Nanobody mutations at a loop-rich site on CheD

The site on CheD, a probable chemoreceptor glutamine deamidase from Eubacteriales, consists mostly of loops that mix hydrophobic side chains with charges and exposed backbone. A binder must cover the nonpolar groups without stranding polar ones away from water. Nothing here was assayed: all structures and effects on binding are a model's predictions.

Target sequence: MAQKIVEIADLKTGGKNDELVTYALGSCVGICMYDEGLHIGGLLHAMLPDAYAGSMEHMDGRRDMCPERYVNTGIERLYKTLCVRGADSGNLKVKIIGGANMFSFDFSDKNMDIGTQNVIQSKRILSEMGIPVVAQMTGGTVGRTIKFYPGDARVEISATDGTKHII

Starting nanobody: QVQLQESGGGLVQPGGSLRLSCAASGFTFRENIMYWVRQAPEKGLEWVSTIDEFGRYIYYKDSVKGRFTVSRDNAKNTLYLQMNSLKPEDAAQYYCATEVYDRRVRPYRGQGTQVTVSS

Modelled complex:
């Protein structure tokens, strides 16, 4: 069992004997994408919902060179990487973790909550790609660490409140 | 220890301007997404703006877009909010906030600075 650590704004892939780990999912999302039959998968740790959104005063025609920072471009990169490794798009499934509102504030407008927007955009692009989300642990007010095992598709979740879950 | 200290609030007339500052210490400021949030009396906290660590991706609440400008100076560990064309609805306590990343993520905010808009 080889452990691969996925840093913030990064992705890694693995096979049936790999453990993919990412820490510190606050408002960020962890996207676990896998082909169950081939026992291959990948884990993306994305920070922001949309590579193409942002203030026009800072958009000078350049794109960010790190697709993994954004849900939309990061999910596309993860999908393509798995397909290069032999995954069939019709067999891919996703589990989503994260997207918390870590602040002690009540947001009255969900569009103001980056964690919520990360989840909404993840579901939107996955729906457009025809990839089902088969499990999730999203929202709330806790930070999360996850271990994803492409071999059996399980995701072990440890939350900052001391709770643990397997999905 | 993580510290966030807001300043620059005050009393202005409708249509006036203020510039808020947030001095940060105790974490690697240039690696963190920063937020402005606000709270009016007897209301919940309202997100105002987000700026990424590079100052390239900036998001605003719709009601302040075009009037407010968030910026940061990573060399000075300081976050700014330029507020123009202020309206009575903008009156609130303003806070800067961030998630500090480690093996565990933790949220932080400052003490806030008061913005009052009255004719």
């Amino acid at each position: 069992m080889a452990q691969k650590i996925v840093e913030i704004a990064d992705l890694k892939t693995g096979g049936k004997n790999d453990e993919l780990v990412t820490y510190a999912l606050g408002s960020c999302v962890g996207i676990c994408m896998y082909d169950e039959g081939l026992h291959i998968g990948g884990l993306l740790h994305a920070m922001l919902p949309d590579a193409y959104a942002g203030s026009m005063e800072h958009m000078d025609g350049r794109r960010d060179m790190c697709p993994e920072r954004y849900v939309n471009t990061g999910i596309e990169r993860l999908y393509k990487t798995l397909c290069v490794r032999g995954a069939d798009s019709g067999n891919l499934k996703v589990k989503i973790i994260g997207g918390a509102n870590m602040f002690s504030f009540d947001f009255s407008d969900k569009n103001m909550d980056i964690g919520t927007q990360n989840v909404i955009q993840s579901k939107r692009i996955l729906s457009e790609m025809g990839i089902p989300v088969v499990a999730q642990m999203t929202g709330g007010t806790v930070g999360r660490t996850i271990k994803f095992y492409p071999g059996d598709a399980r995701v072990e979740i440890s939350a900052t409140d001391g709770t643990k879950h397997i999905i | 220890q993580v510290q966030l200290q807001e300043s620059g609030g005050g009393l202005v007339q409708p249509g006036g301007s203020l510039r808020l500052s947030c001095a940060a210490s105790g974490f690697t400021f240039r690696e963190n997404i920063m937020y402005w949030v606000r709270q009016a009396p007897e209301k919940g906290l309202e997100w105002v703006s987000t700026i990424d660590e590079f100052g390239r991706y900036i998001y605003y609440k719709d009601s302040v877009k075009g009037r407010f400008t968030v910026s940061r100076d990573n060399a000075k560990n300081t976050l700014y909010l330029q507020m123009n064309s202020l309206k009575p609805e903008d009156a609130a306590q303003y806070y800067c906030a961030t998630e500090v990343y480690d093996r565990r993520v933790r949220p932080y905010r400052g003490q806030g600075t008061q913005v009052t808009v009255s004719s």

Numbering runs sequentially along each chain, without an antibody scheme. Each variant mutates the incumbent, the best nanobody so far.

The first variant combines Asn32 to Ser, Arg56 to Ile, Tyr57 to Leu and Pro107 to Ala. Originally, Asn32 has no stable partner, Arg56 grazes target Asp64, Tyr57 rests against target Tyr70, and Pro107 against target Met102 and Phe103. The variant is predicted to bind worse. Ile56 reaches target Gly54 and His58, Leu57 adds target Leu48 and Ala53, and Ala107 keeps proline's partners, so the contacts do not explain the loss.

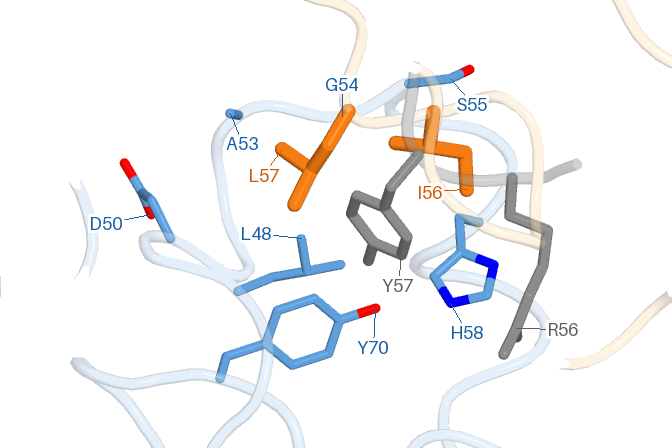
Tyr57 to Leu and Arg56 to Ile near target Leu48, His58 and Tyr70, with old side chains gray, new ones orange and target residues blue. Only one of the repeated predictions is pictured each time, with dashes for its possible hydrogen bonds; the text goes by what most predictions agree on, which may be fewer bonds.

Ile33 to Val and Asp52 to Ile come next. In CDR1, Ile33 lies against target Met47 and Leu48; in CDR2, Asp52 forms a salt bridge with target Arg69 but sits near the like-charged target Asp64. Predicted affinity falls. Ile52 meets target Leu48 and Ile114, which Val33 only brushes, while binder Phe54 and Tyr59 lose packing. The pair may unseat the surrounding interface.

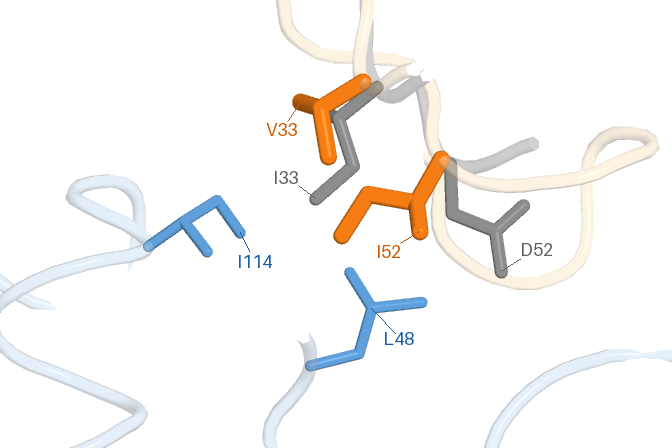
Asp52 to Ile and Ile33 to Val beside target Leu48 and Ile114, with the old binder overlaid on the new pose.

Arg103 to Val replaces a CDR3 side chain that lies along target Tyr23 and hydrogen-bonds to it. Predicted affinity is essentially unchanged. Valine hardly reaches that tyrosine, suggesting that the hydrogen bond is dispensable, although a new contact between binder Arg56 and target Met59 may compensate.

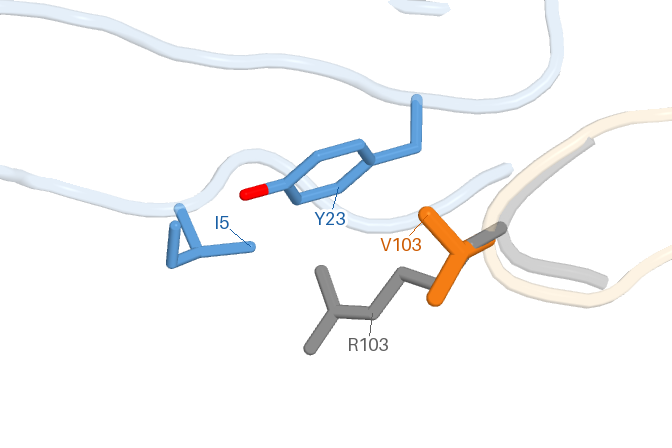
Arg103 to Val near target Ile5 and Tyr23.

Another variant joins Arg103 to Val with Tyr59 to Val, Ala97 to Ile and Asp102 to Trp. Tyr59 contacts target Ala53, Gly54 and Ile114, Ala97 contacts target Phe103, and Asp102 has no lasting partner. The set is expected neither to help nor to hurt. Val59 disengages and Trp102 and Val103 make only glancing contacts, but Ile97 adds target Phe105, so gains and losses may cancel.

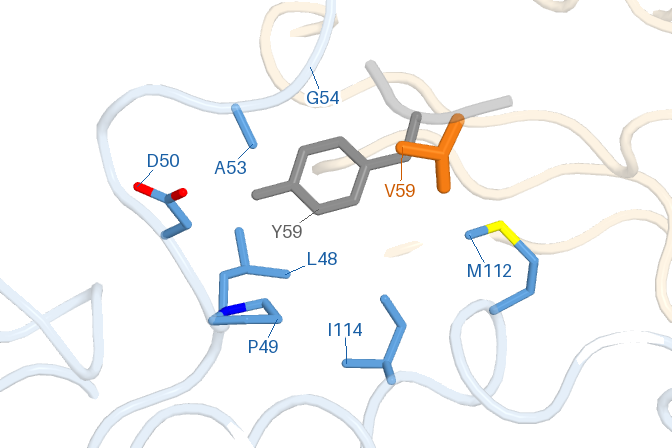
Tyr59 to Val near target Ala53, Gly54 and Ile114.

Ile33 to Trp, Tyr35 to Trp, Phe54 to Tyr and Asp102 to Gly are tried together. Beforehand, Ile33 touches target Met47 and Leu48, Tyr35 target Phe103, and Phe54 target Arg69, while Asp102 is free. The combination is expected to reduce affinity. Both tryptophans find hydrophobic partners, but Tyr54 merely skims target Asp64 and binder Asp52 loses its salt bridge. The added bulk may displace CDR2, though no single mutation can be blamed.

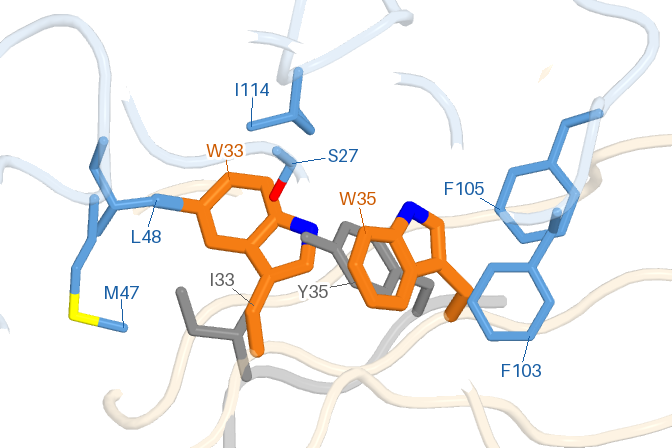
Ile33 to Trp and Tyr35 to Trp among target Leu48, Phe103, Phe105 and Ile114.

Tyr101 to Phe removes the hydroxyl from a CDR3 ring lying against target Ile8 and Ala24. Predicted binding holds steady. Phenylalanine keeps both contacts, so the ring probably matters more than its hydroxyl.

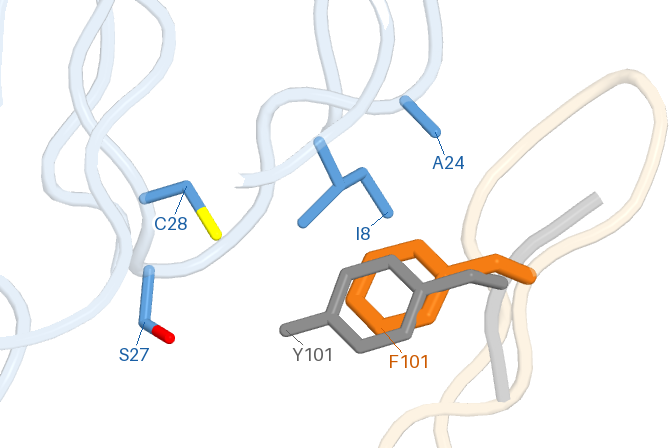
Tyr101 to Phe beside target Ile8, Ala24, Ser27 and Cys28.

Glu53 to Leu, still on the starting design, replaces a CDR2 residue that forms a salt bridge with target Arg69. This variant is predicted to bind better and becomes the incumbent. Leu53 lightly touches target Met47 and Arg69, binder Tyr57 gains target Ala53, and binder Asp52 also loses its bridge. Possibly the glutamate costs more to strip of water than its ion pair repays.

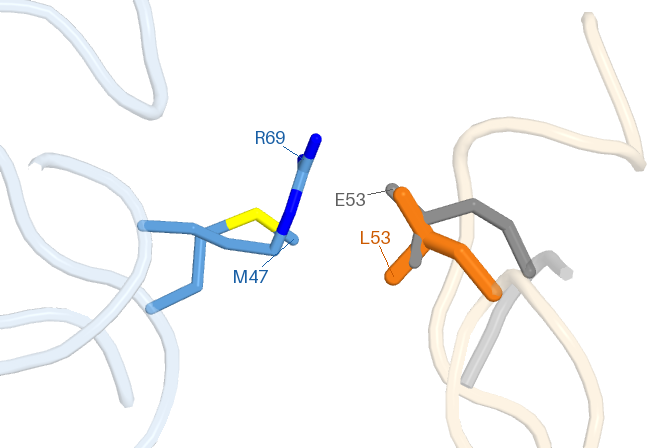
Glu53 to Leu beside target Met47 and Arg69.

Arg56 to His alters a CDR2 residue in loose contact with target Ser55, His58, Met59 and Asp64. Predicted affinity stays level, and arginine is retained. Histidine sits against target Glu57 and His58, hydrogen-bonding to the backbone of the former and to the latter, but these bonds may simply replace bonds to water.

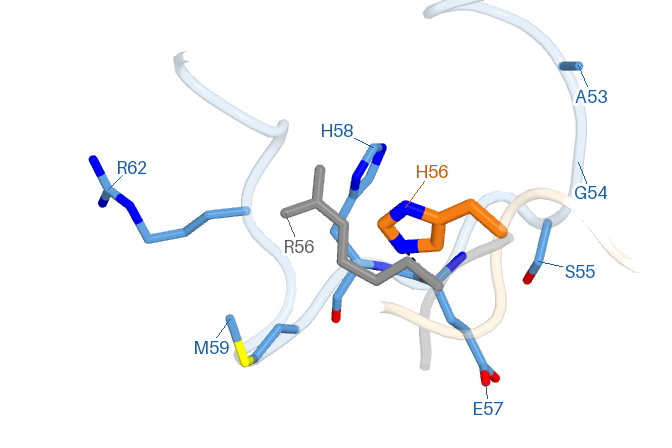
Arg56 to His near target Ser55, Glu57, His58 and Met59.

Arg103 to Gln and Pro107 to Lys change CDR3 where arginine leans on target Tyr23 and proline on target Met102 and Phe103. Predicted affinity rises, and both are carried forward. Lys107 preserves proline's contacts and adds a hydrogen bond to the backbone of target Met102, whereas Gln103 engages only faintly and binder Leu45 loses a backbone bond to target Asp106. Lysine is the likelier contributor, though it is not tested alone.

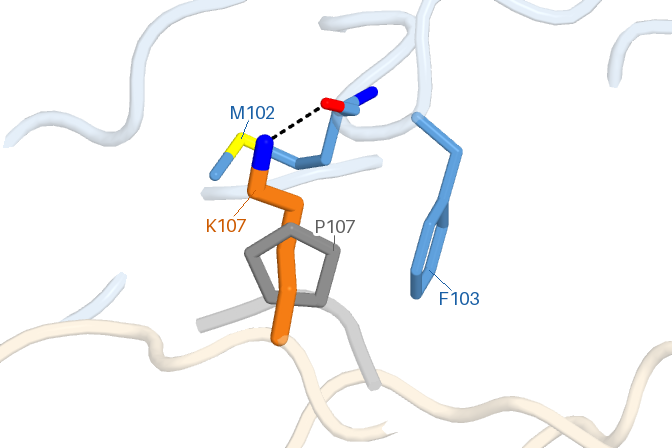
Pro107 to Lys beside target Met102 and Phe103.

Gly55 to Ser, Asp102 to Gly, Gln103 to Arg and Arg104 to Thr all replace residues with marginal contacts: Gly55 with target His58, and the others around target Tyr23, Ala24, Thr145 and Thr160. The set is expected to enhance affinity and gives the new incumbent. Arg103 regains its packing and hydrogen bond with target Tyr23, binder Arg56 settles against target Ser55, and the other new residues remain peripheral. Since removing Arg103 was neutral earlier, altered loop shape may contribute.

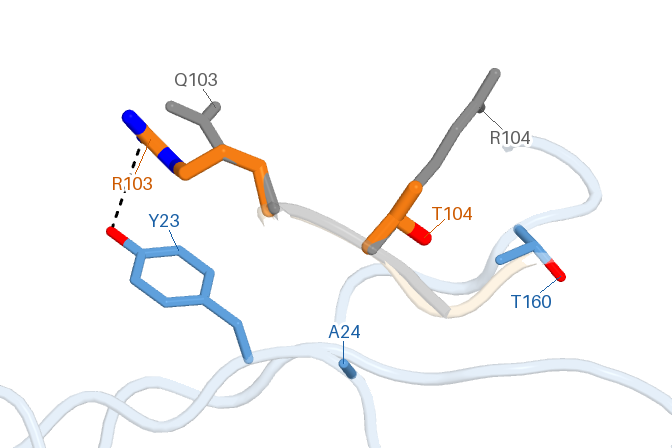
Gln103 to Arg and Arg104 to Thr near target Tyr23, Ala24 and Thr160.

Thr98 to Leu changes a residue at the base of CDR3 that only grazes target Phe103. Predicted affinity falls sharply. Leucine makes the same faint contact, so the interface offers no explanation; the small, branched threonine may support the loop's conformation.

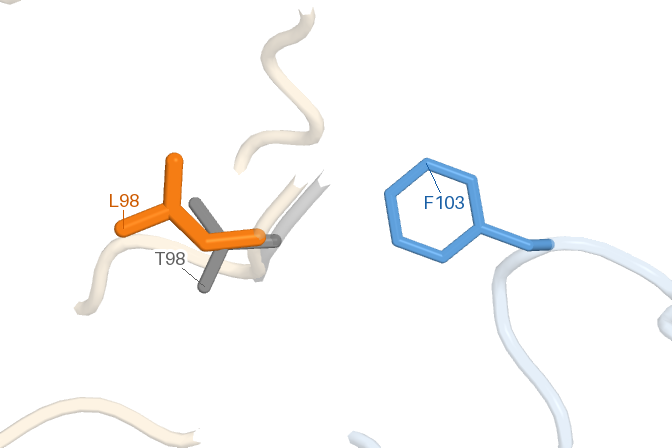
Thr98 to Leu near target Phe103.

Thr104 to Ile modifies a side chain that brushes target Ala24 and Thr160. The variant is predicted to bind about as well, and threonine stays. Isoleucine is just as loosely engaged, suggesting a tolerant position at the rim.

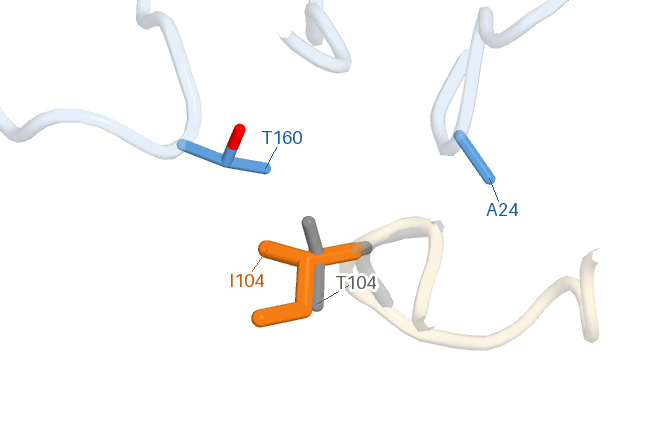
Thr104 to Ile near target Ala24 and Thr160.

Leu53 to Ala is paired with Thr104 to Met. In the incumbent, Leu53 nestles against target Met47 and Arg69, while Thr104 skims target Ala24 and Thr160. Expected affinity hardly moves, and neither is kept. Ala53 loses contact, Met104 rests on target Thr160, and binder Tyr101 gains target Met47. Either these effects offset each other, or removing glutamate matters more at position 53 than installing leucine.

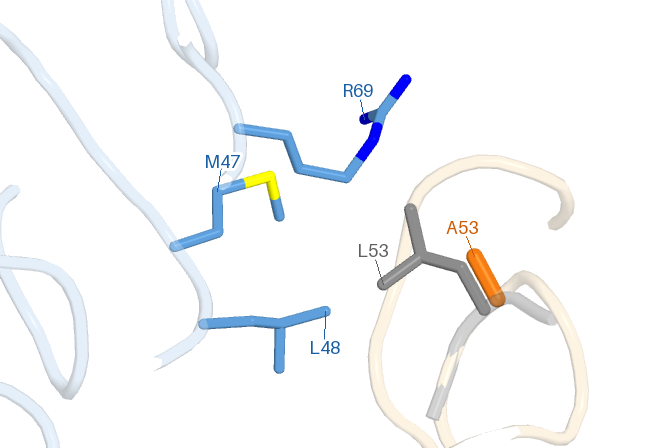
Leu53 to Ala near target Met47, Leu48 and Arg69.

Gly102 to Val adds a side chain where CDR3 passes lightly over target Tyr23 and Ala24. The mutation is expected to hurt binding. Valine finds no stable partner, and binder Arg56 loses its packing against target Ser55. A branched residue may disfavor a turn that glycine accommodates.

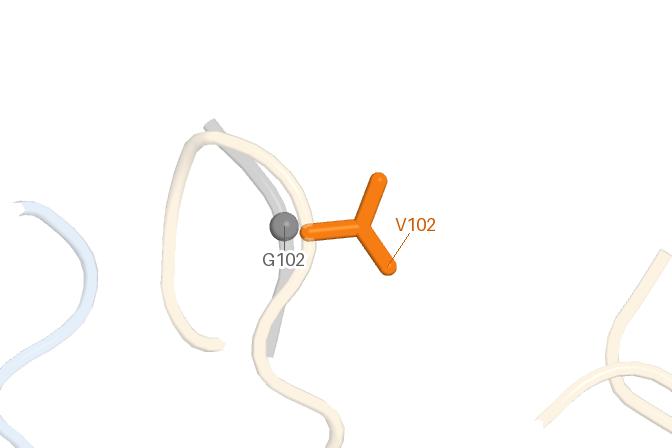
Gly102 to Val, with no target residue near enough to be drawn.

Leu53 to Phe accompanies Lys107 to Glu. Leu53 contacts target Met47 and Arg69, while Lys107 lies across target Met102 and Phe103 and bonds to the methionine's backbone. The variant is predicted to bind far worse. Phe53 adds target Leu48, but Glu107 loses both interactions with target Met102. A carboxylate cannot donate lysine's hydrogen bond, a plausible cause, although crowding by Phe53 is not excluded.

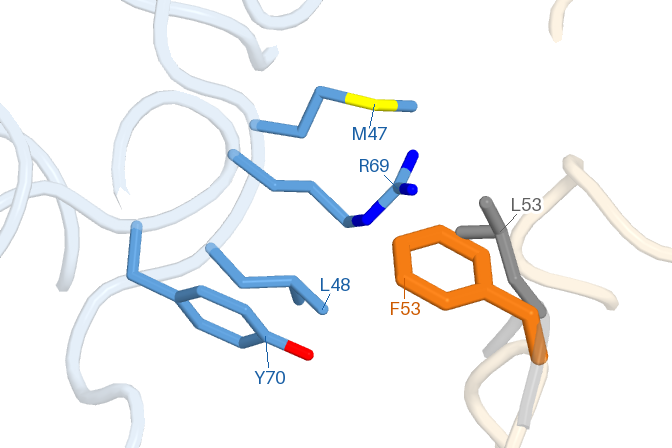
Leu53 to Phe among target Met47, Leu48, Arg69 and Tyr70.

The best design overall carries Glu53 to Leu, Gly55 to Ser, Asp102 to Gly, Arg104 to Thr and Pro107 to Lys. It is predicted to bind far better than the starting nanobody, with a confidently modelled interface.

Final nanobody: QVQLQESGGGLVQPGGSLRLSCAASGFTFRENIMYWVRQAPEKGLEWVSTIDLFSRYIYYKDSVKGRFTVSRDNAKNTLYLQMNSLKPEDAAQYYCATEVYGRTVRKYRGQGTQVTVSS

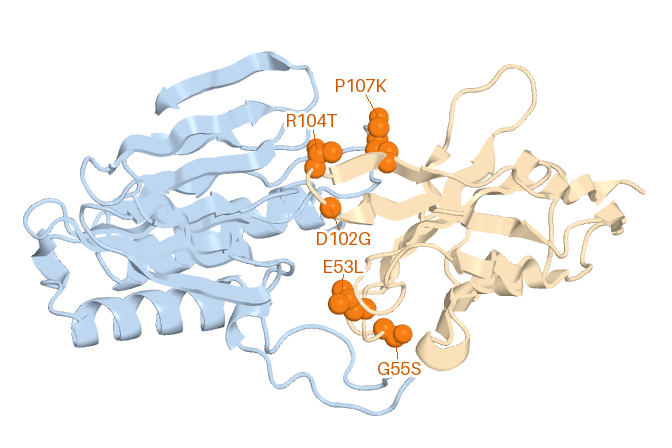
The final complex, with the target pale blue, the binder pale orange and side chains that differ from the start as orange spheres.

The predictions favor a binder that covers target Phe103, Phe105, Phe107, Met112 and Ile114 with aromatic and aliphatic groups, here binder Ile33, Tyr35, Val37, Trp47, Tyr59 and Ala97. In CDR3, they favor an aromatic ring at 101 against target Ile8 and Ala24, and a long hydrogen-bond donor such as Lys107 at target Met102. Binder Glu99, which bonds to target Ser27, and binder Val105 also carry the modelled interface, though neither is varied. In CDR2, uncharged Leu53 is preferred to glutamate despite the nearby target Arg69, while binder Arg56 and Tyr57 hydrogen-bond to target backbone.

Binder positions 103 and 104 appear tolerant, whereas the predictions argue against leucine at 98 and valine at 102. On evidence from combined mutations only, they also disfavor an acid at 107 and resizing Ile33. Extra contacts alone are a poor guide to predicted affinity at this site.